The target was the 2'-5' RNA ligase from Flavobterium: MNKEKPKYLLAVMPSLEISSCVNEWKQSLIKEIGRFGSDKSLAHITVMGFNADSNQLSLWINGISTFCNNQPNHDIGFNGFASFGSYAYYVKPDNSSEKYLNNLIRNIHHHFGFKIKSPKSHMTIARELDEVRIERASKLFKNHDADFKFLCDGFTLRKFNETNKQYSDLIAEFKFSEQQLKLF

The starting design was a 67-residue helical minibinder: MDEKEKKLIEIAEDLLDGGDDFDELEDLAEDEEEAERFMEIFYKLYRESGKKPSERTWIFFDIYFGL

Backbone model:
Amino acid sequence: MNKEKPKYLLAVMPSLEISSCVNEWKQSLIKEIGRFGSDKSLAHITVMGFNADSNQLSLWINGISTFCNNQPNHDIGFNGFASFGSYAYYVKPDNSSEKYLNNLIRNIHHHFGFKIKSPKSHMTIARELDEVRIERASKLFKNHDADFKFLCDGFTLRKFNETNKQYSDLIAEFKFSEQQLKLF
Amino acid sequence: MDEKEKKLIEIAEDLLDGGDDFDELEDLAEDEEEAERFMEIFYKLYRESGKKPSERTWIFFDIYFGL
Repeated sequence: MNKEKPKYLLAVMPSLEISSCVNEWKQSLIKEIGRFGSDKSLAHITVMGFNADSNQLSLWINGISTFCNNQPNHDIGFNGFASFGSYAYYVKPDNSSEKYLNNLIRNIHHHFGFKIKSPKSHMTIARELDEVRIERASKLFKNHDADFKFLCDGFTLRKFNETNKQYSDLIAEFKFSEQQLKLF
Repeated sequence: MDEKEKKLIEIAEDLLDGGDDFDELEDLAEDEEEAERFMEIFYKLYRESGKKPSERTWIFFDIYFGL
């Protein structure tokens, strides 16, 4: 039996109002196509993931905190649906928000010495789909309005819970520094 | 099988063995069609091998492909 270090997910979280809306959409989709991957997960925009023991986690938290001290808050919006082939269906950011979120993801990866060239920021509705189920999702959401707007003001770090198989255990919240806009 | 597909297979095998170098994958899977082709190869090998790639690999697929 292989033992892995604990798993962590760093994400931008939408407002509670948006989270509730996406959850209602997931429930409607379950009725249409049955269970799917991420049908129990909270709405989020994945930024980074890692494995860490307790000593390594402290280094990760310090590094994330340092990164966040230099980040301004930023209004972001999501305005449509898209899919990755037959595998996943998601809400996509508007063009300016996509540029911002993709740069944010790229910059924090670079901060930790990792490379990522063209991240694809998104908010997943469903994974583990197939061609038929993608078609049905597209039809279900044809007239839905994916016009979400919220303030991106930090990150949330969650630990993977082995019992419920979700990144549900809140470890830390990191706020971006508003003082960056008024340095000096 | 062309040279690009052979490289995608090699990358998939490395990631299944716990590798964490994504640079060559980003160069070879630049558009959605090629990203979908890579994931088809990866899932086939994943199902056949029973190996467990690192969490960084799954998060990379999430972030880079929208998976």

The site combined several strands of the target with a lysine-rich loop running from K115 to H122. Binder helix 4 lay against the strands, with D62 hydrogen-bonded to target T46 and H122. Helix 3 covered the target's aromatic pair F84 and Y87, and acidic residues on helix 2 met the loop around target K117.

All structures and changes in binding described here were computed, with none measured. Each round mutated the running best, initially the starting design.

## Round 1: D62H and F65S

D62H and F65S, both in helix 4, gave a large predicted loss. The histidine gave up the aspartate's hydrogen bonds to target T46 and H122, while the serine still touched target F84 but offered it no ring. Either could have done the damage, and both were dropped.

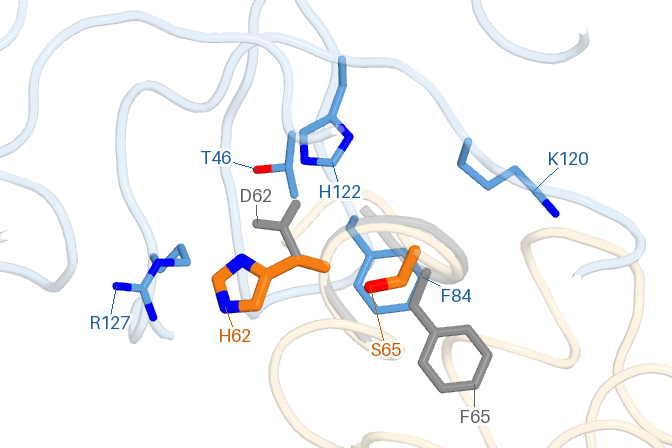
D62H and F65S, with old side chains in gray, new ones in orange, and target T46, F84, K120, H122 and R127 in blue. These views use one predicted model apiece and draw its polar contacts as dashes; some don't hold up in repeat predictions, and the text doesn't count them.

## Round 2: Y43M and Y64V

Y43M in helix 3 and Y64V in helix 4 left predicted binding about the same. The methionine lost contact with target Y87, and the valine kept target I116 but lost S118. Neither tyrosine seemed essential, but the starting design stayed.

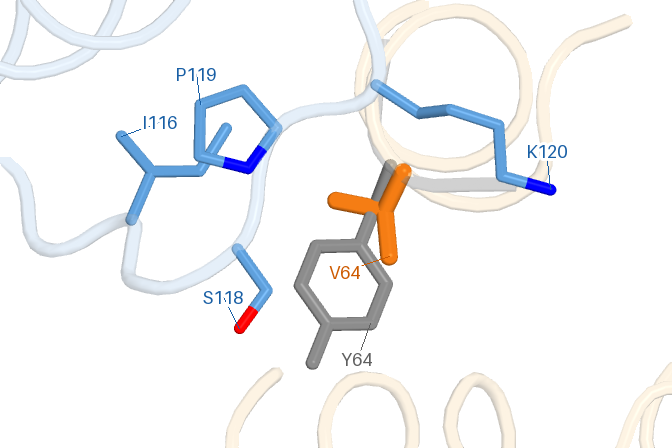
Y64V beside target I116, S118, P119 and K120.

## Round 3: Y64N

With Y64N, predicted binding was stronger, and this became the running best. The tyrosine had rested against target I116 and S118, whereas the asparagine only grazed the loop. Binder E32 gained a salt bridge to target K120, and binder I63 lost contact with target I116. A small polar residue may suit this charged loop better than tyrosine or valine.

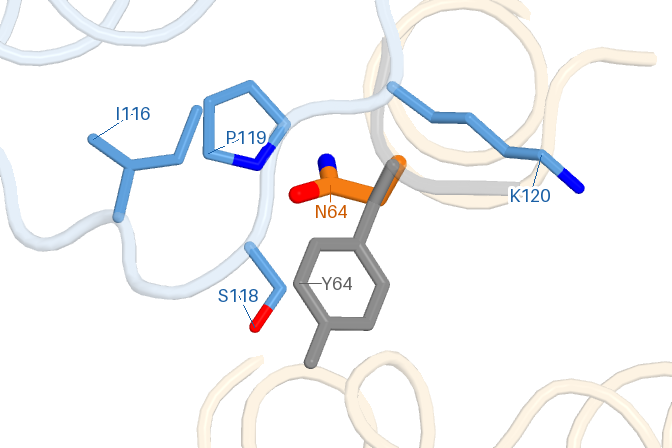
Y64N with target I116, S118, P119 and K120.

## Round 4: A29L

A29L, in the loop after helix 2, was predicted to be harmless but no help, and was not kept. The alanine had skimmed target S118, and the leucine did no more at K117, so its extra hydrophobic surface apparently went unused. Nearby, binder D27 switched its salt bridge from target K117 to K115.

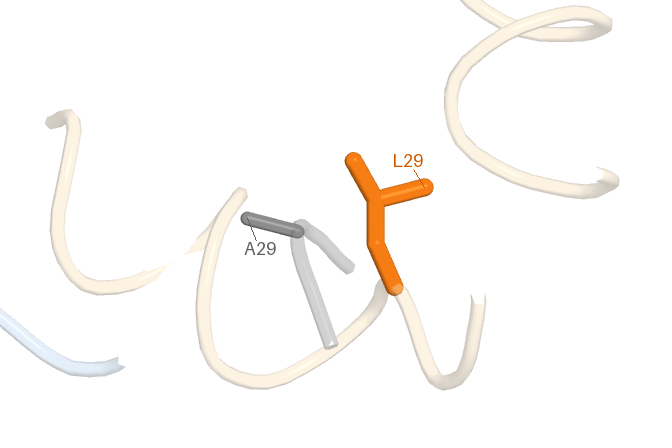
A29L, with the old binder laid onto the new pose and no target residue near enough to draw.

## Round 5: F22Y

F22Y in helix 2 scored level with the running best and was set aside. Neither ring made lasting contact with the target, so the added hydroxyl had no evident partner there.

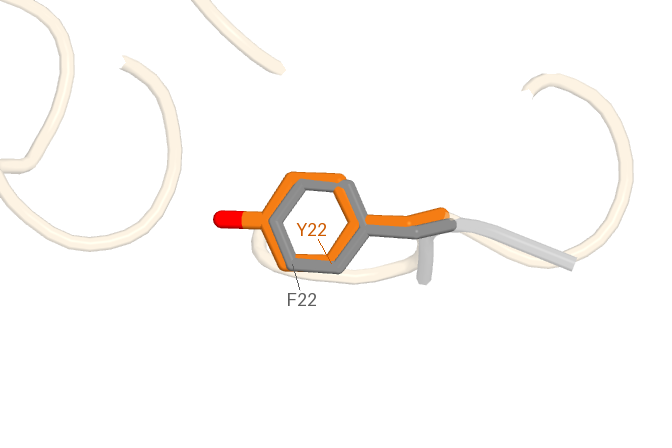
F22Y, with no target residue close enough to show.

## Round 6: E55W

E55W in helix 4 made no appreciable difference to predicted binding. Like the glutamate, the tryptophan touched target K7 and hydrogen-bonded to Y167, and it also spread over G49, F50 and N51. However, binder I59 came away from target L9 and G49, perhaps cancelling any benefit. The glutamate stayed.

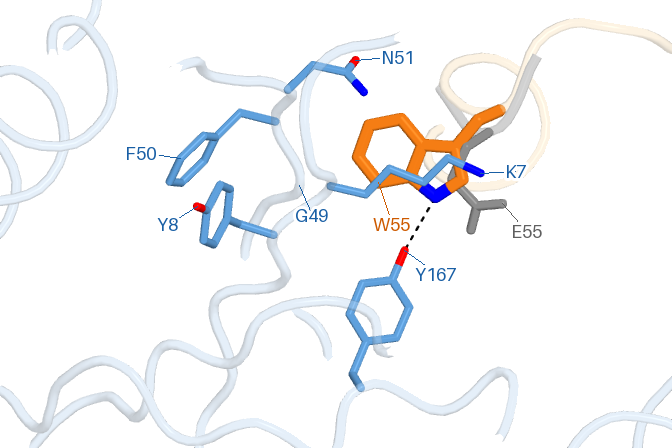
E55W among target K7, G49, F50, N51 and Y167.

## Round 7: L67A

Trimming the last residue with L67A was predicted to be neutral. The alanine still reached target F84, suggesting that the rest of the leucine added little. The running best was unchanged.

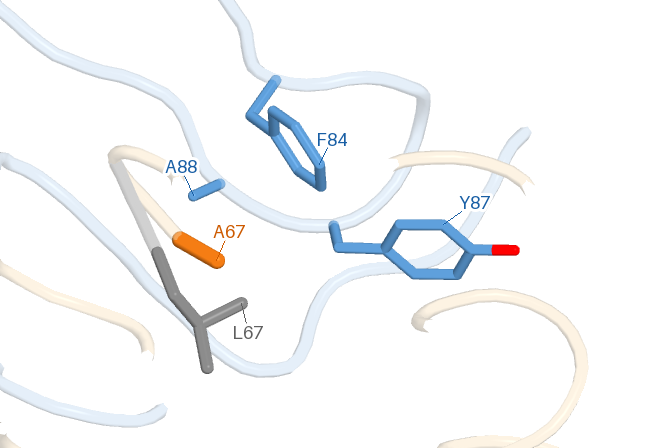
L67A near target F84, Y87 and A88.

## Round 8: D23E and L67Q

D23E in helix 2 and L67Q at the tail brought neither a predicted gain nor a loss, and were not carried forward. Position 23 lost its faint contact with target K115. The glutamine left target F84 and made a backbone hydrogen bond to target T124, possibly an even trade.

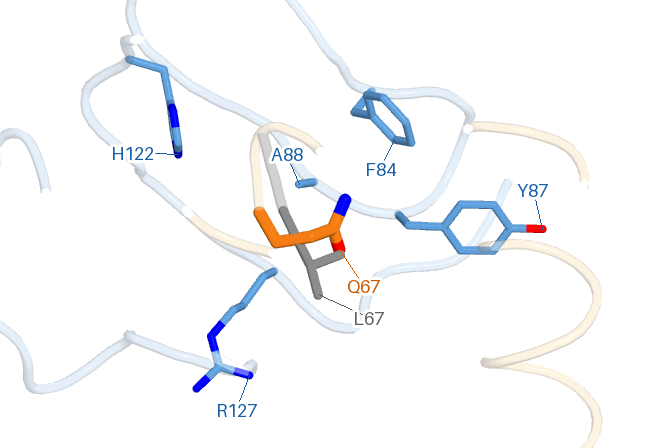
L67Q with target F84, Y87, A88, H122 and R127.

## Round 9: E36I and M39W

With E36I and M39W in helix 3, the design was about as likely to bind, by the model. Both positions kept their target partners, F84 and G85 for 36, and F84 and Y87 for 39. Binder E30 gained a salt bridge to target K117, while binder E32 lost its bridge to target K120. The added hydrophobic bulk had no clear net effect, and the pair was dropped.

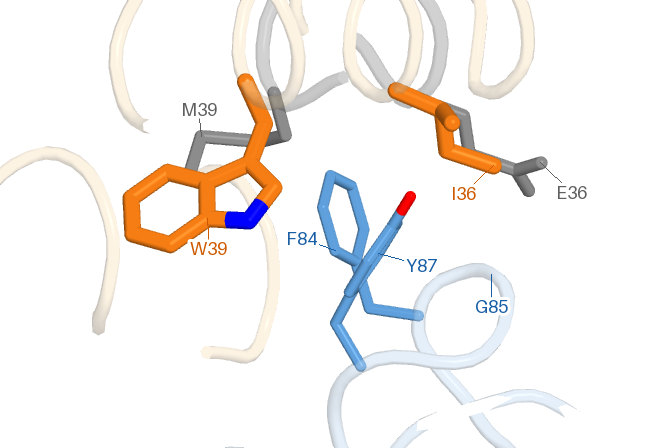
E36I and M39W against target F84, G85 and Y87.

## Round 10: E26Q and M39F

E26Q in helix 2 and M39F in helix 3 scored above the running best, and both were kept. The glutamine preserved the hydrogen bond to the backbone of target K117 and added another to that of K115, plausibly because an amide can donate as well as accept. The phenylalanine set a ring against target F84 and Y87, perhaps fitting better than methionine or the larger tryptophan. Binder E30 also formed a salt bridge with target K117. Neither mutation was tested alone, so the credit cannot be divided.

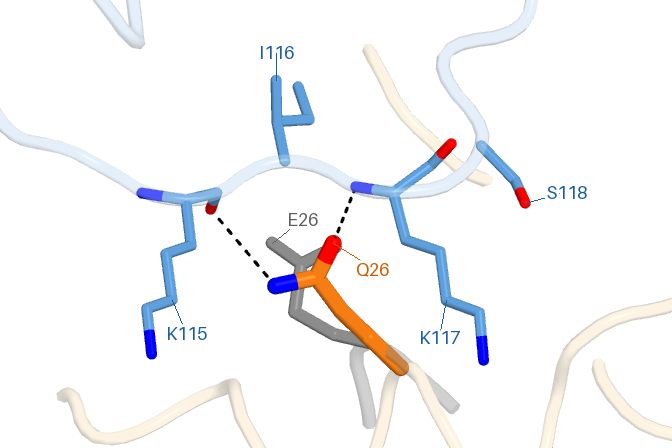
E26Q alongside target K115, I116, K117 and S118.

## Round 11: D62H and I63K

After D62H and I63K in helix 4, predicted binding was far weaker, and both were discarded. The histidine again lost the hydrogen bonds to target T46 and H122. The lysine gave up the isoleucine's packing against target T46 and P119 and its backbone pairing with K120. The whole binder settled differently, and its Q26 lost its bonds to the target loop. A positive charge may be unwelcome beside so basic a loop, though its effect was not isolated.

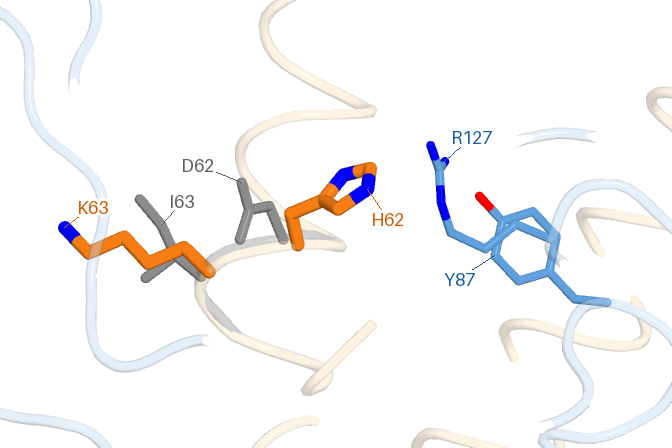
I63K and D62H with target Y87 and R127, the old binder superimposed on the new pose.

## Round 12: D23Y and G66L

D23Y in helix 2 and G66L in the tail were together predicted to be very harmful, and were rejected. Yet both added contacts, the tyrosine with target K115 and the leucine with target F84, Y90, K120 and H122. Meanwhile binder E30 lost target K117, and binder A35 lost target F84. The tail may need glycine's small size or backbone freedom, but the contacts alone do not explain so large a drop.

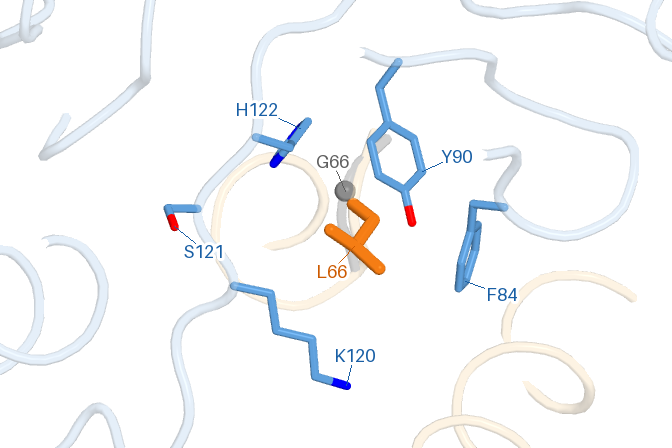
G66L among target F84, Y90, K120, S121 and H122.

## Round 13: F39V and L67Y

F39V and L67Y made the design less likely to bind, by the model, and were not kept. The valine still touched target F84 and Y87, and the terminal tyrosine added Y87 to the leucine's contact with F84. Valine may cover these rings less well than phenylalanine, or the tyrosine may have crowded the same patch.

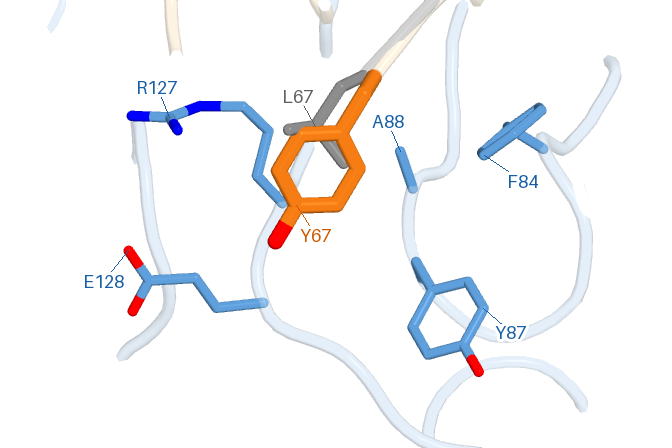
L67Y near target F84, Y87, A88, R127 and E128.

## Round 14: E30N and F65V

E30N, in the loop after helix 2, and F65V in helix 4 scored below the running best, which stood. The neutral asparagine lost the salt bridge to target K117, and the valine met target F84 with a smaller side chain. Lost charge pairing, lost aromatic surface or both could account for the result.

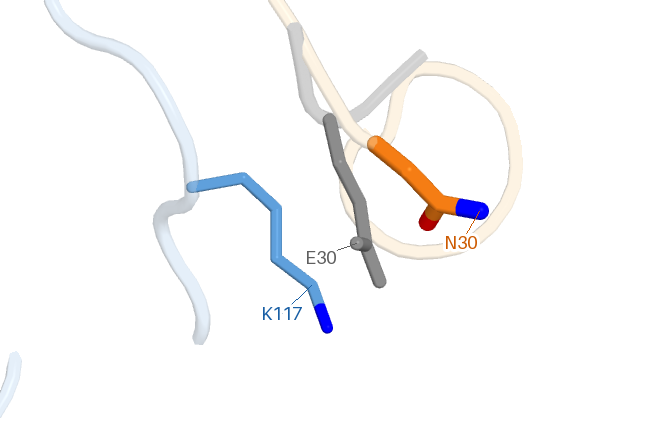
E30N and target K117, with the old binder overlaid on the new pose.

## Round 15: D31T and A35K

D31T, just before helix 3, and A35K within it produced a predicted gain and entered the running best. Position 31 had no persistent target contact before or after. The lysine traded the alanine's contact with target F84 for a hydrogen bond to the backbone of S118, while binder D23 and D27 engaged target K115. A better hold on the loop is a plausible explanation, though either mutation could have promoted it.

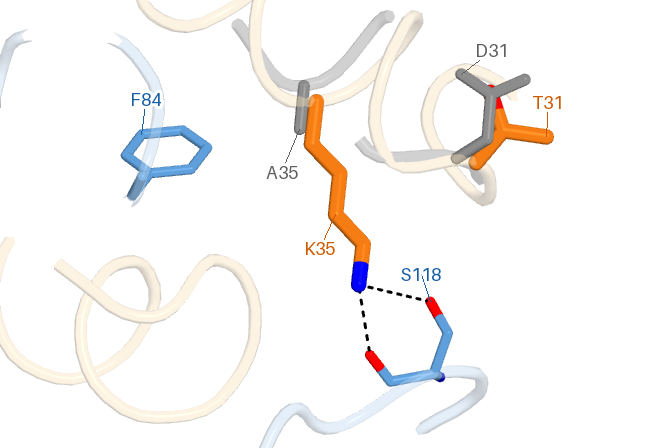
A35K and D31T with target F84 and S118.

## Round 16: D62Y

D62Y was predicted to be harmless, with no gain, and was not adopted. The tyrosine lost the hydrogen bonds to target T46 and H122 but lay against T46 and R127. Those bonds therefore seemed replaceable by packing, which histidine had not supplied in either of its pairings.

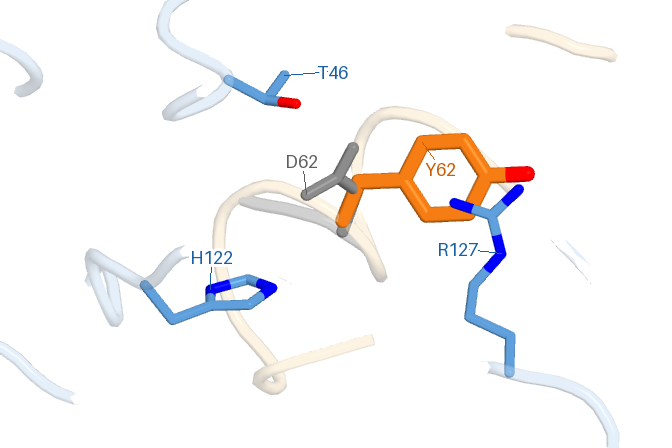
D62Y beside target T46, H122 and R127.

## The final design

The best design came from round 15, carried E26Q, D31T, A35K, M39F and Y64N, and had far stronger predicted binding than the start: MDEKEKKLIEIAEDLLDGGDDFDELQDLAETEEEKERFFEIFYKLYRESGKKPSERTWIFFDINFGL

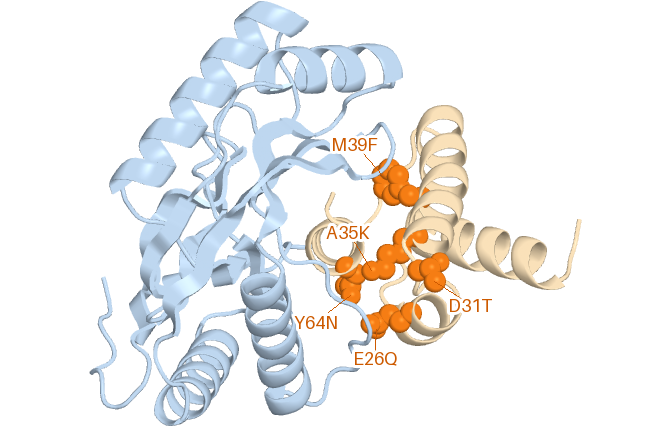
The final complex, with the target in pale blue, the binder in pale orange and side chains that differ from the start as orange spheres.

## What this target wants

Along the target's basic loop, the predictions favored acidic and hydrogen-bonding partners. Binder D27, E30 and E32 paired with its lysines, Q26 and K35 bonded to its backbone, and a small polar asparagine did best at 64. Only that last gain was isolated to a single mutation.

Over target F84 and Y87, the favored designs had phenylalanine at binder positions 39 and 65. On the neighboring strands they kept hydrophobic I59 and I63, with either a hydrogen-bonding aspartate or a packing tyrosine at 62. Added bulk at binder 22, 29 or 55 brought no predicted benefit.

The predictions argued against histidine at binder 62, lysine at 63, smaller residues at 39 or 65, removing the charge at 30, and enlarging 23 and 66 together, although all these warnings came from paired mutations. Overall, they favored matching the chemistry of each patch over simply adding contacts.